# Designing a minibinder for a bacterial urease complex component

How can a small protein grip a surface that mixes exposed backbone, aromatic rings and charges of both signs? This site on a bacterial urease complex component presents all three, so a binder must cover oily patches without stranding polar groups. The starting design lays its first strand along the target's backbone and rests its first helix alongside. All structures here are computed, and each effect reflects a model's rating of the interface rather than a measurement.

Target sequence: MKKQKLISNQMEKHTIATKMQKTNLKSLSRFMQILDGSFPSGVFVHSFGLEPHILKEKVKDINSLKIYLENLIIDQYSKIEFVYVKKVYEALEKEKLNLVKKLDNELGTYLTFEFAKASRDIGQNYFAQIKNLASKDIVKEYFSLIENKFCIGNEIIVLSVMAFDMDICLEDFIVMWTKKNLINIAVTTLKISRIKPSEIQKMLFEIDEILEKFDYKNIKNKITNFNPLFEEIIFAHKNLEPKLFVT

Starting binder: MKRRRIRFSVTLIDDSDDPDDPDYDMFLIAVQAVKQVAQRGEDLSGAELMKALEELLAAALNAENVEQESDNRIRVRSPDGSQVIVTLEELED

Folding the sequences together gives this model.
């Protein structure tokens, strides 16, 4: 009988839930390694789903870059990606692997074509590098679904599952993931603008006020708005073919 | 090259935050239909895009619950009073 394992698991769940307000030092160190810009995720070669000419149109100076990044948090991440991360954490806590699979395969539906492609490409690169680092059985099972082509492996799903494996709490993951993306997008703009590196660093400190004030306890359980802007180039380009799915 | 810029808006009107509510599936279907219509790659008018979208939604959902209210507005209703509103706006360059 697995009585000892059951008691240990129940106590560990209660302890983790009570103490997930604080990420331990080993987990913090390891997750910094994974999120680091030198990690072979392909992040530095991506425009995060935006074409350079579209980014040039919206970003002309440090102030417009700041506004663009603030809007990305407020209008997209908080309404889509954060909802999915919350639901992934809840599904993993309840050991509902099929729900994690559904969330992964569904996420791209709520992203523009460019963001959905970036999410898949970057997510698969992260998966390839971290798939053998998992410790928890449910996380290993999720990675097996990606390997066997049953899951897409979207970047934020892959990373949030790995963060859960490392006992990183939901709020800490959201802050770290968001900041990583803001840094990567801001650094990308150095190639297409006259913005100085020192201006970017100051601006990234200033954006932290949004992350500090965000209400992580009231993240919604579902998406209620989808407001894409499509351009004629997308209509004429035949390389994106989303299909209606029934799961 | 000439640019044509179209914004779709899909809004779920529902007082429930329960993601397992069956009415949430009609929002997902509407989002998927918008993305599929946006990939047509032809010179369709806004009205023609919305008609194609209405036909997709009627085929994927109960056609009785899908109403094209105007050339740029579709409403999807559920028996429980939840609704999905789809609008189209063509933007100047």

Mutations are always in the binder. Each variant is built on the best design so far, and its mutations are kept only if it comes out ahead.

## 1. R3->E

Binder R3, on the first strand, forms a salt bridge with target E231 and a hydrogen bond to target H53. What does reversing its charge do?

Result: The variant scores below the starting design and cannot be placed confidently on the target. Glutamate probably turns the attraction to E231 into repulsion.

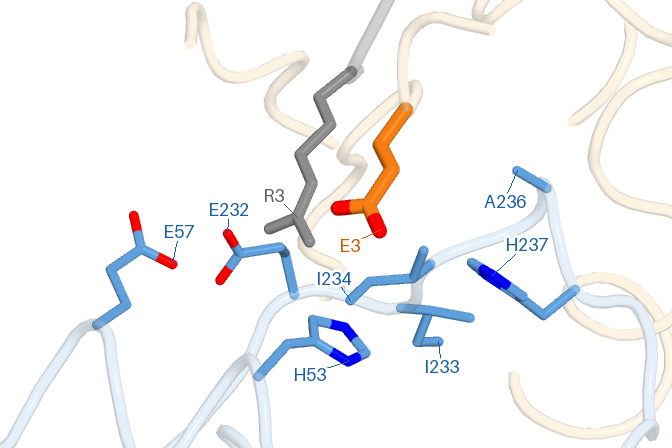
R3->E near target H53, E57 and E232, with the old side chain gray, the new one orange and target residues blue. Here and below, any dashes link polar atoms that lie close in one sampled model; some don't hold up in repeat predictions, and the text doesn't count them.

## 2. F27->I

From the first helix, F27 rests against target Y110, I223, T224 and N225. How does isoleucine fare there?

Result: The mutation is predicted to impair binding, and the binder's placement becomes uncertain. A short side chain that branches near the backbone may fit this patch poorly.

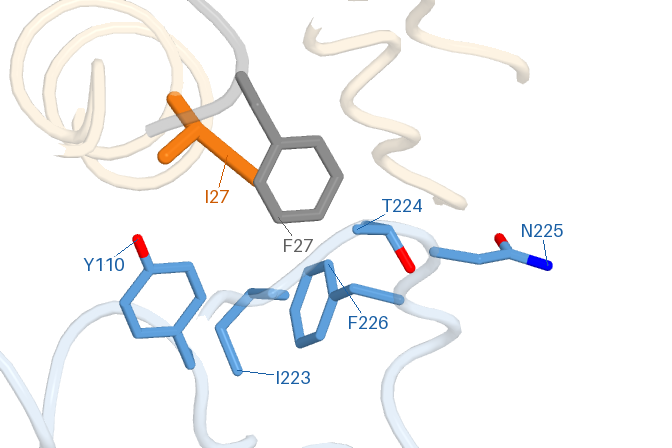
F27->I beside target Y110, I223, T224 and N225.

## 3. R7->S + L12->T + Q36->W

On the strand, R7 hydrogen-bonds to the backbone of target N227 and touches L229, while binder L12 pairs with and leans on target T224. Helix residue Q36 has no steady partner. What if all three change?

Result: The predicted effect is negative, with no reliable pose. Shortening two strand side chains may cost packing, but no single mutation can be blamed.

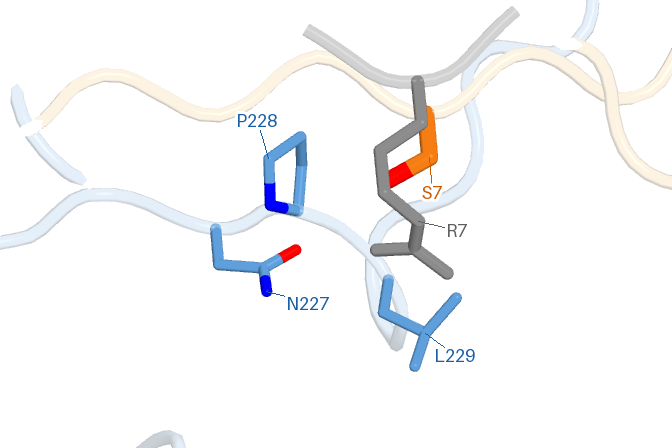
R7->S beside target N227, P228 and L229.

## 4. Q36->I

Q36 sits on the first helix without a lasting target contact. What does isoleucine do here?

Result: This variant comes out behind in the prediction, and its docking is uncertain. The contacts do not explain why, though isoleucine may suit an exposed helix position less well than glutamine.

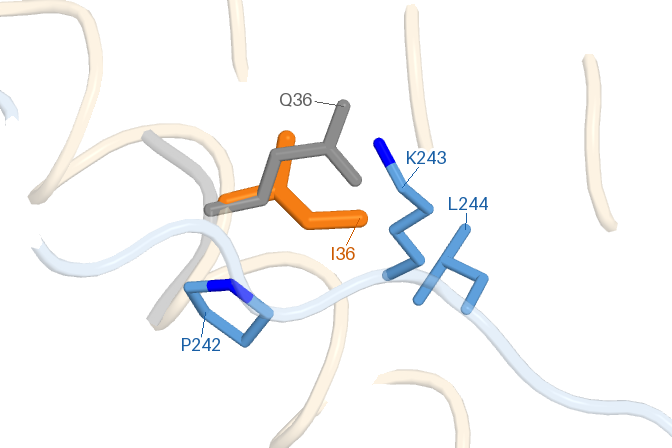
Q36->I laid onto the earlier pose, near target P242, K243 and L244.

## 5. D14->T + R40->H + A60->K

Loop residue D14 forms a salt bridge with target K222. Binder R40 and A60, on the first and second helices, make no steady target contact. How does this combination fare?

Result: It is expected to reduce affinity, and no dependable pose emerges. Losing the charge opposite K222 is a plausible cause, although the helix mutations may contribute.

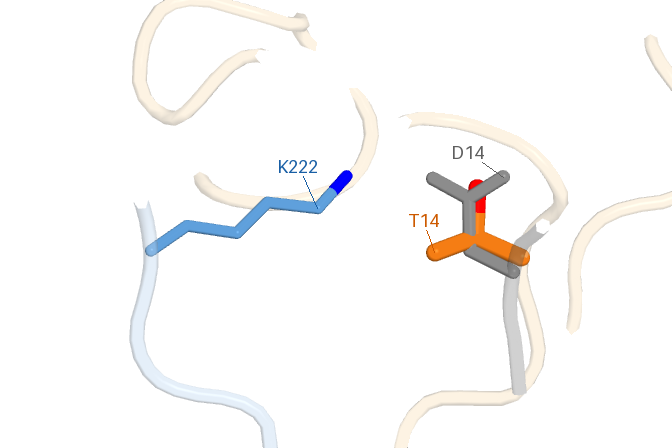
D14->T laid onto the earlier pose, beside target K222.

## 6. E42->I

E42, in the loop after the first helix, only grazes target F235. What happens when it becomes hydrophobic?

Result: The variant scores above the starting design, so E42->I is carried forward. I42 lies against target E232. Binder M1 now touches target I233 and F235, and binder K2 pairs with the backbone of target I234, while binder Q32 loses target T109. Removing a negative charge near E232 probably helps this end of the binder settle.

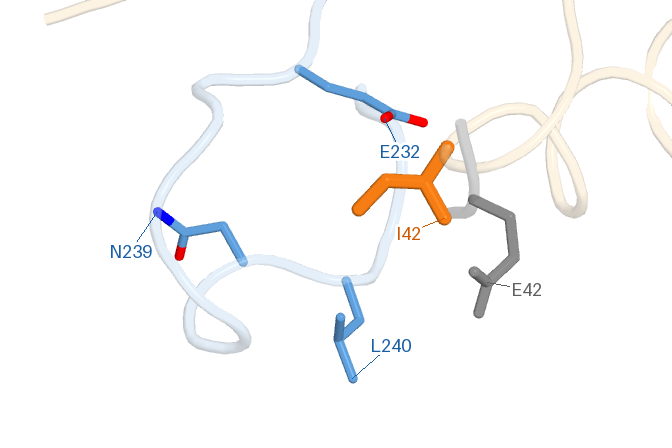
E42->I near target E232, N239 and L240.

## 7. F8->I

Midway along the strand, F8 pairs with the backbone of target P228 and presses against P228 and F230. What follows from swapping its ring for isoleucine?

Result: The variant scores far below the best design so far and has no trustworthy pose. In this version of the binder, the ring may supply packing that the smaller side chain cannot replace.

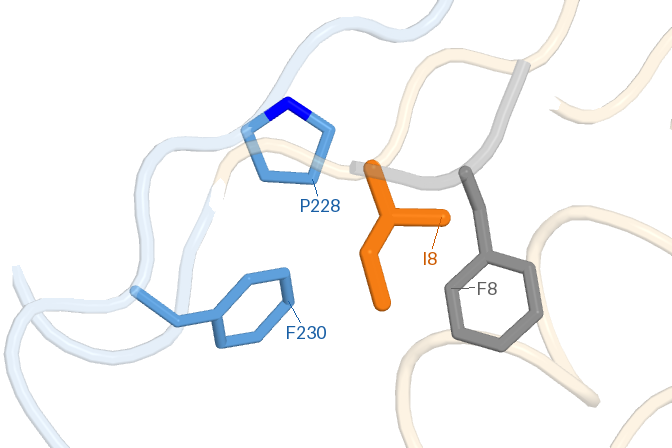
F8->I beside target P228 and F230.

## 8. S9->N

Strand residue S9 hydrogen-bonds to target N227. What does a longer polar side chain change?

Result: The predicted effect is negative. N9 touches N227 but directs its hydrogen bond to target N225, and binder Q32 regains target T109. These contacts offer no clear reason for the decline.

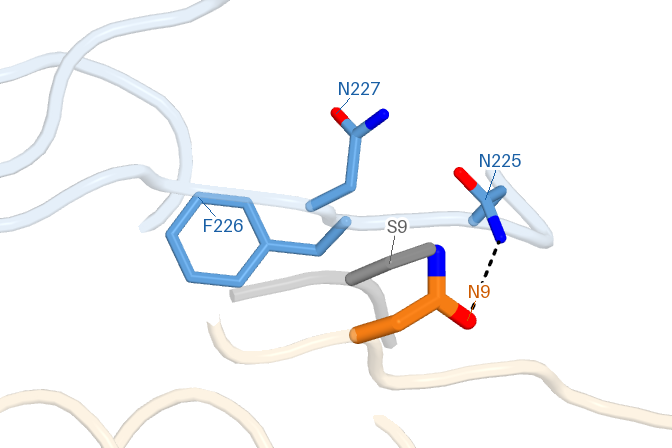
S9->N beside target N225, F226 and N227.

## 9. R5->V + R7->T + Y24->E

On the strand, R5 forms a salt bridge with target E57 and touches E231, while binder R7 reaches target N227, L229 and T247. Helix residue Y24 lies against target K222 and I223, hydrogen-bonding to the latter's backbone. What does replacing all three do?

Result: Binding is predicted to be greatly impaired, and the pose is unresolved. Removing two arginines near an acidic patch may be costly, but the three effects cannot be separated.

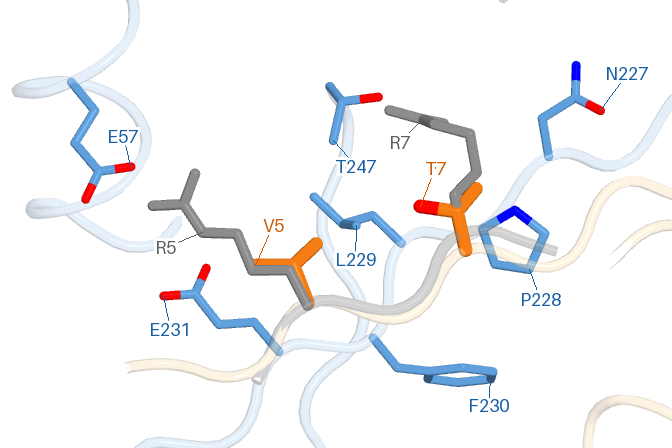
R5->V and R7->T laid onto the earlier pose, near target E57, N227, L229, E231 and T247.

## 10. R3->Y + F27->Y + L91->F

R3 pairs its charge with target E231, binder F27 sits against target Y110 and I223 through N225, and binder loop residue L91 brushes target L229. How do three aromatic replacements fare?

Result: The variant comes out far behind in the prediction, without a credible placement. As in variant 1, position 3 loses its positive charge, and a hydroxyl at position 27 may be hard to bury. Neither cause is isolated.

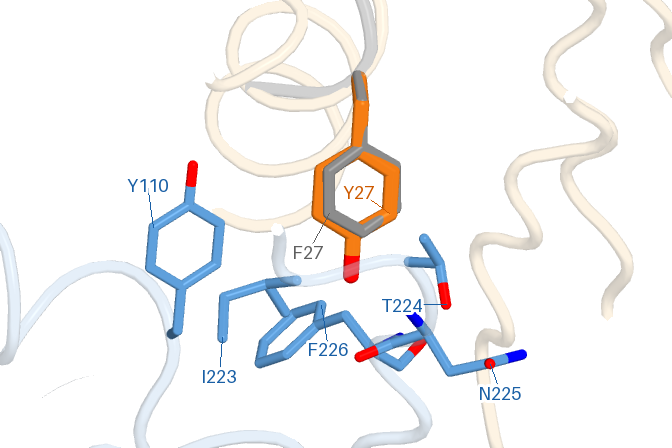
F27->Y laid onto the earlier pose, near target Y110, I223 and N225.

## 11. S9->N + D14->S + P19->D

S9 hydrogen-bonds to target N227. In the binder's following loop, D14 forms a salt bridge with target K222 and P19 touches target N221. What if these change together?

Result: The combination is expected to reduce affinity. N9 again bonds to target N225, S14 scarcely reaches K222, and D19 gains a salt bridge with target K87. Some contacts form elsewhere, but binder M1 and K2 lose theirs with target I233 through F235. The losses may outweigh the gains.

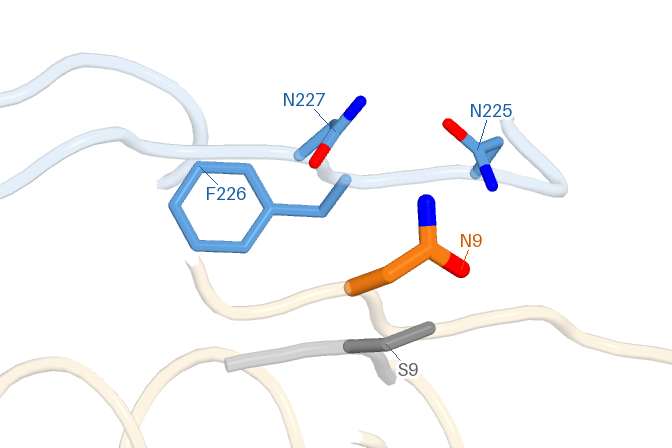
S9->N with target N225, F226 and N227.

## 12. Q39->M

Late in the first helix, Q39 leans on target F113. How does methionine, similar in length but nonpolar, compare?

Result: The predicted effect is strongly negative, and the model cannot position the binder with confidence. Methionine usually suits an aromatic neighbor, so the contacts leave this unexplained.

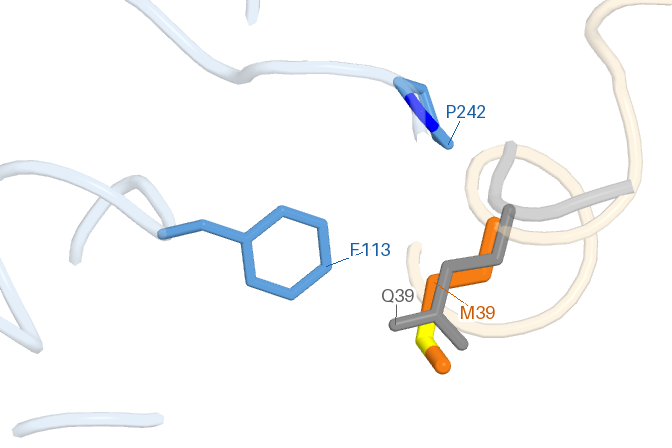
Q39->M laid onto the earlier pose, near target F113 and P242.

## 13. S9->N + Y24->D + L28->V

S9 bonds to target N227. On the binder's helix, Y24 contacts target K222 and I223, and L28 contacts target T109 and Y110. What does this set of mutations do?

Result: It is predicted to improve binding, and all three are kept. N9 touches N227, D24 forms a salt bridge with K222, and V28 meets target E106 and T109. Binder D25 gains a salt bridge with target K102, though it also nears the like-charged E106. Since S9->N alone was unfavorable, the helix mutations probably drive the gain, perhaps by bringing acids to the target's lysines.

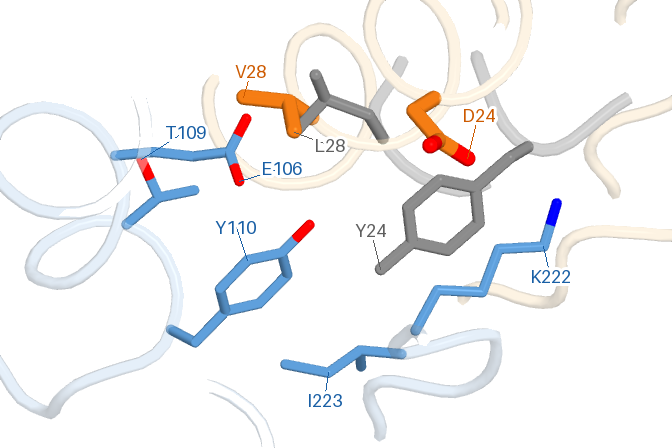
Y24->D and L28->V near target E106, T109, Y110 and K222.

## 14. V10->R

V10 pairs backbone to backbone with target F226. What happens with a long, charged side chain at this strand position?

Result: The variant scores far below the best design so far. The pose shifts, with R10 bonding to the backbone of target I223 and lying near the positive K222. Binder R3, R4 and I6 lose their bonds to target E231, E232 and F230, respectively. Arginine's bulk and charge probably disrupt the strand pairing.

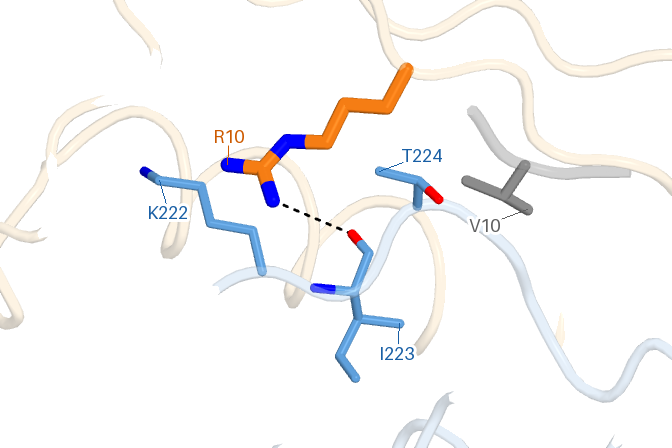
V10->R near target K222, I223 and T224, with the old binder laid onto the new pose.

## 15. A38->E

The small helix residue A38 sits against target F230. What does glutamate do in its place?

Result: The prediction is essentially unchanged, so alanine stays. E38 touches target F230 and P242, while binder K35 and Q39 lose contact with target F113. These changes may cancel.

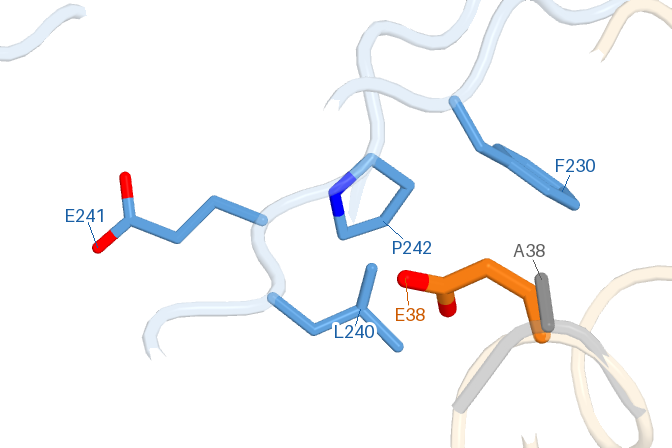
A38->E near target F230, L240 and P242.

## 16. A38->P

What if the same alanine, facing target F230, becomes proline?

Result: This is expected to reduce affinity sharply, and no reliable pose remains. Proline lacks the backbone NH that a helix uses for hydrogen bonding. Since the larger glutamate is tolerated, helix distortion is a likelier cause than size.

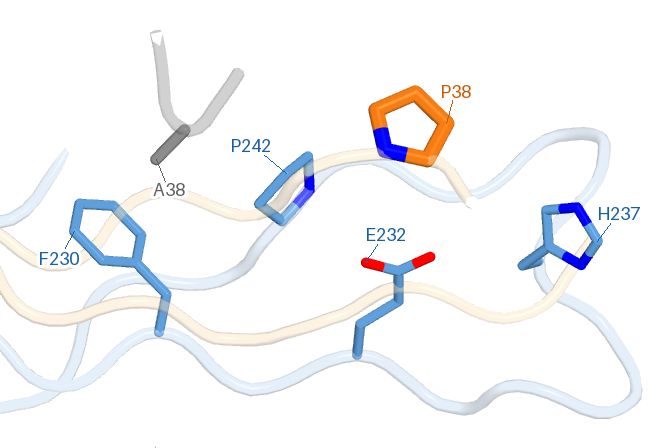
A38->P laid onto the earlier pose, near target F230, E232 and P242.

## 17. F8->I + F27->M + D43->G

F8 contacts target P228 and F230, binder F27 contacts target Y110 and I223 through N225, and binder loop residue D43 has no steady partner. How do these mutations act together?

Result: The variant comes out ahead in the prediction, and all three are kept. I8 retains the backbone bond to P228 and the contact with F230, while M27 touches Y110 and N225. The backbone of G43 hydrogen-bonds to target E232, which loses binder I42 but gains a salt bridge with binder R4. Removing another acid near E232 may help, though no mutation is isolated. F8->I was very unfavorable alone, so its effect may depend on the surrounding sequence.

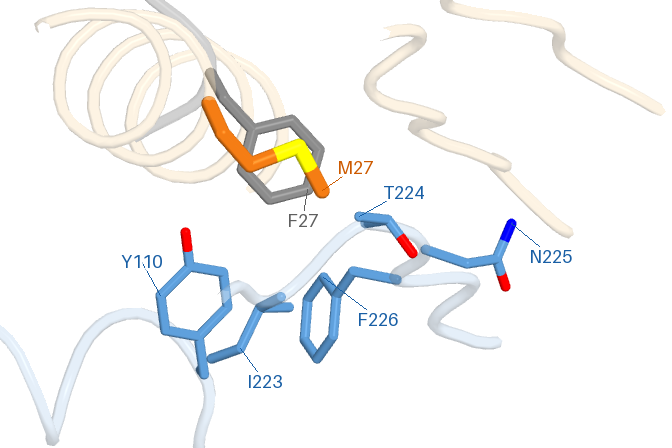
F27->M beside target Y110, I223 and N225.

## The final design

Variant 17 is the best overall and scores far above the start, with a confidently predicted interface. It carries F8->I + S9->N + Y24->D + F27->M + L28->V + E42->I + D43->G.

Final binder: MKRRRIRINVTLIDDSDDPDDPDDDMMVIAVQAVKQVAQRGIGLSGAELMKALEELLAAALNAENVEQESDNRIRVRSPDGSQVIVTLEELED

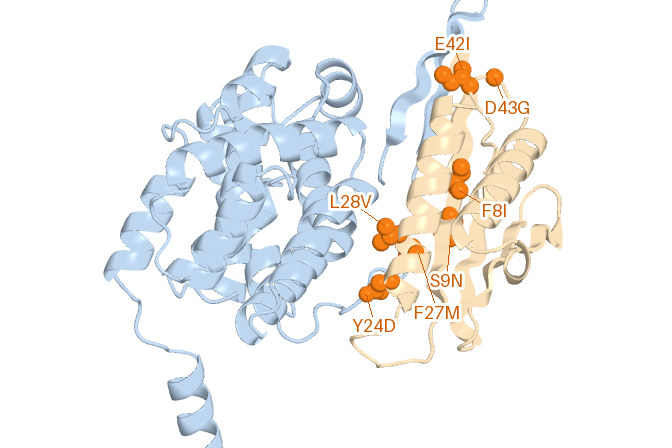
The final complex, with the target pale blue, the binder pale orange and side chains that differ from the start as orange spheres.

## What does this target want from a binder?

The predictions favor a strand whose positions 2, 4, 6, 8, 10 and 12 pair with the target's backbone from I234 to T224. Around it, they favor matched charges: binder R3 and R4 face target E57, E231 and E232, while binder aspartates 14, 21, 24 and 25 face target K222, K87 and K102. Uncharged residues are preferred at binder positions 42 and 43.

Nonpolar side chains cover the aromatic patches, with binder I8, V34 and A38 on target F230, and binder M27, V28 and V31 on target Y110. Binder K35 bonds to the target's backbone around T109, and glutamine is favored over methionine at position 39, beside target F113.

The predictions argue against an acid at binder position 3, arginine at 10, isoleucine at 27 or 36, and proline at 38. Isoleucine at 8 and asparagine at 9 come out ahead only in combination with other mutations.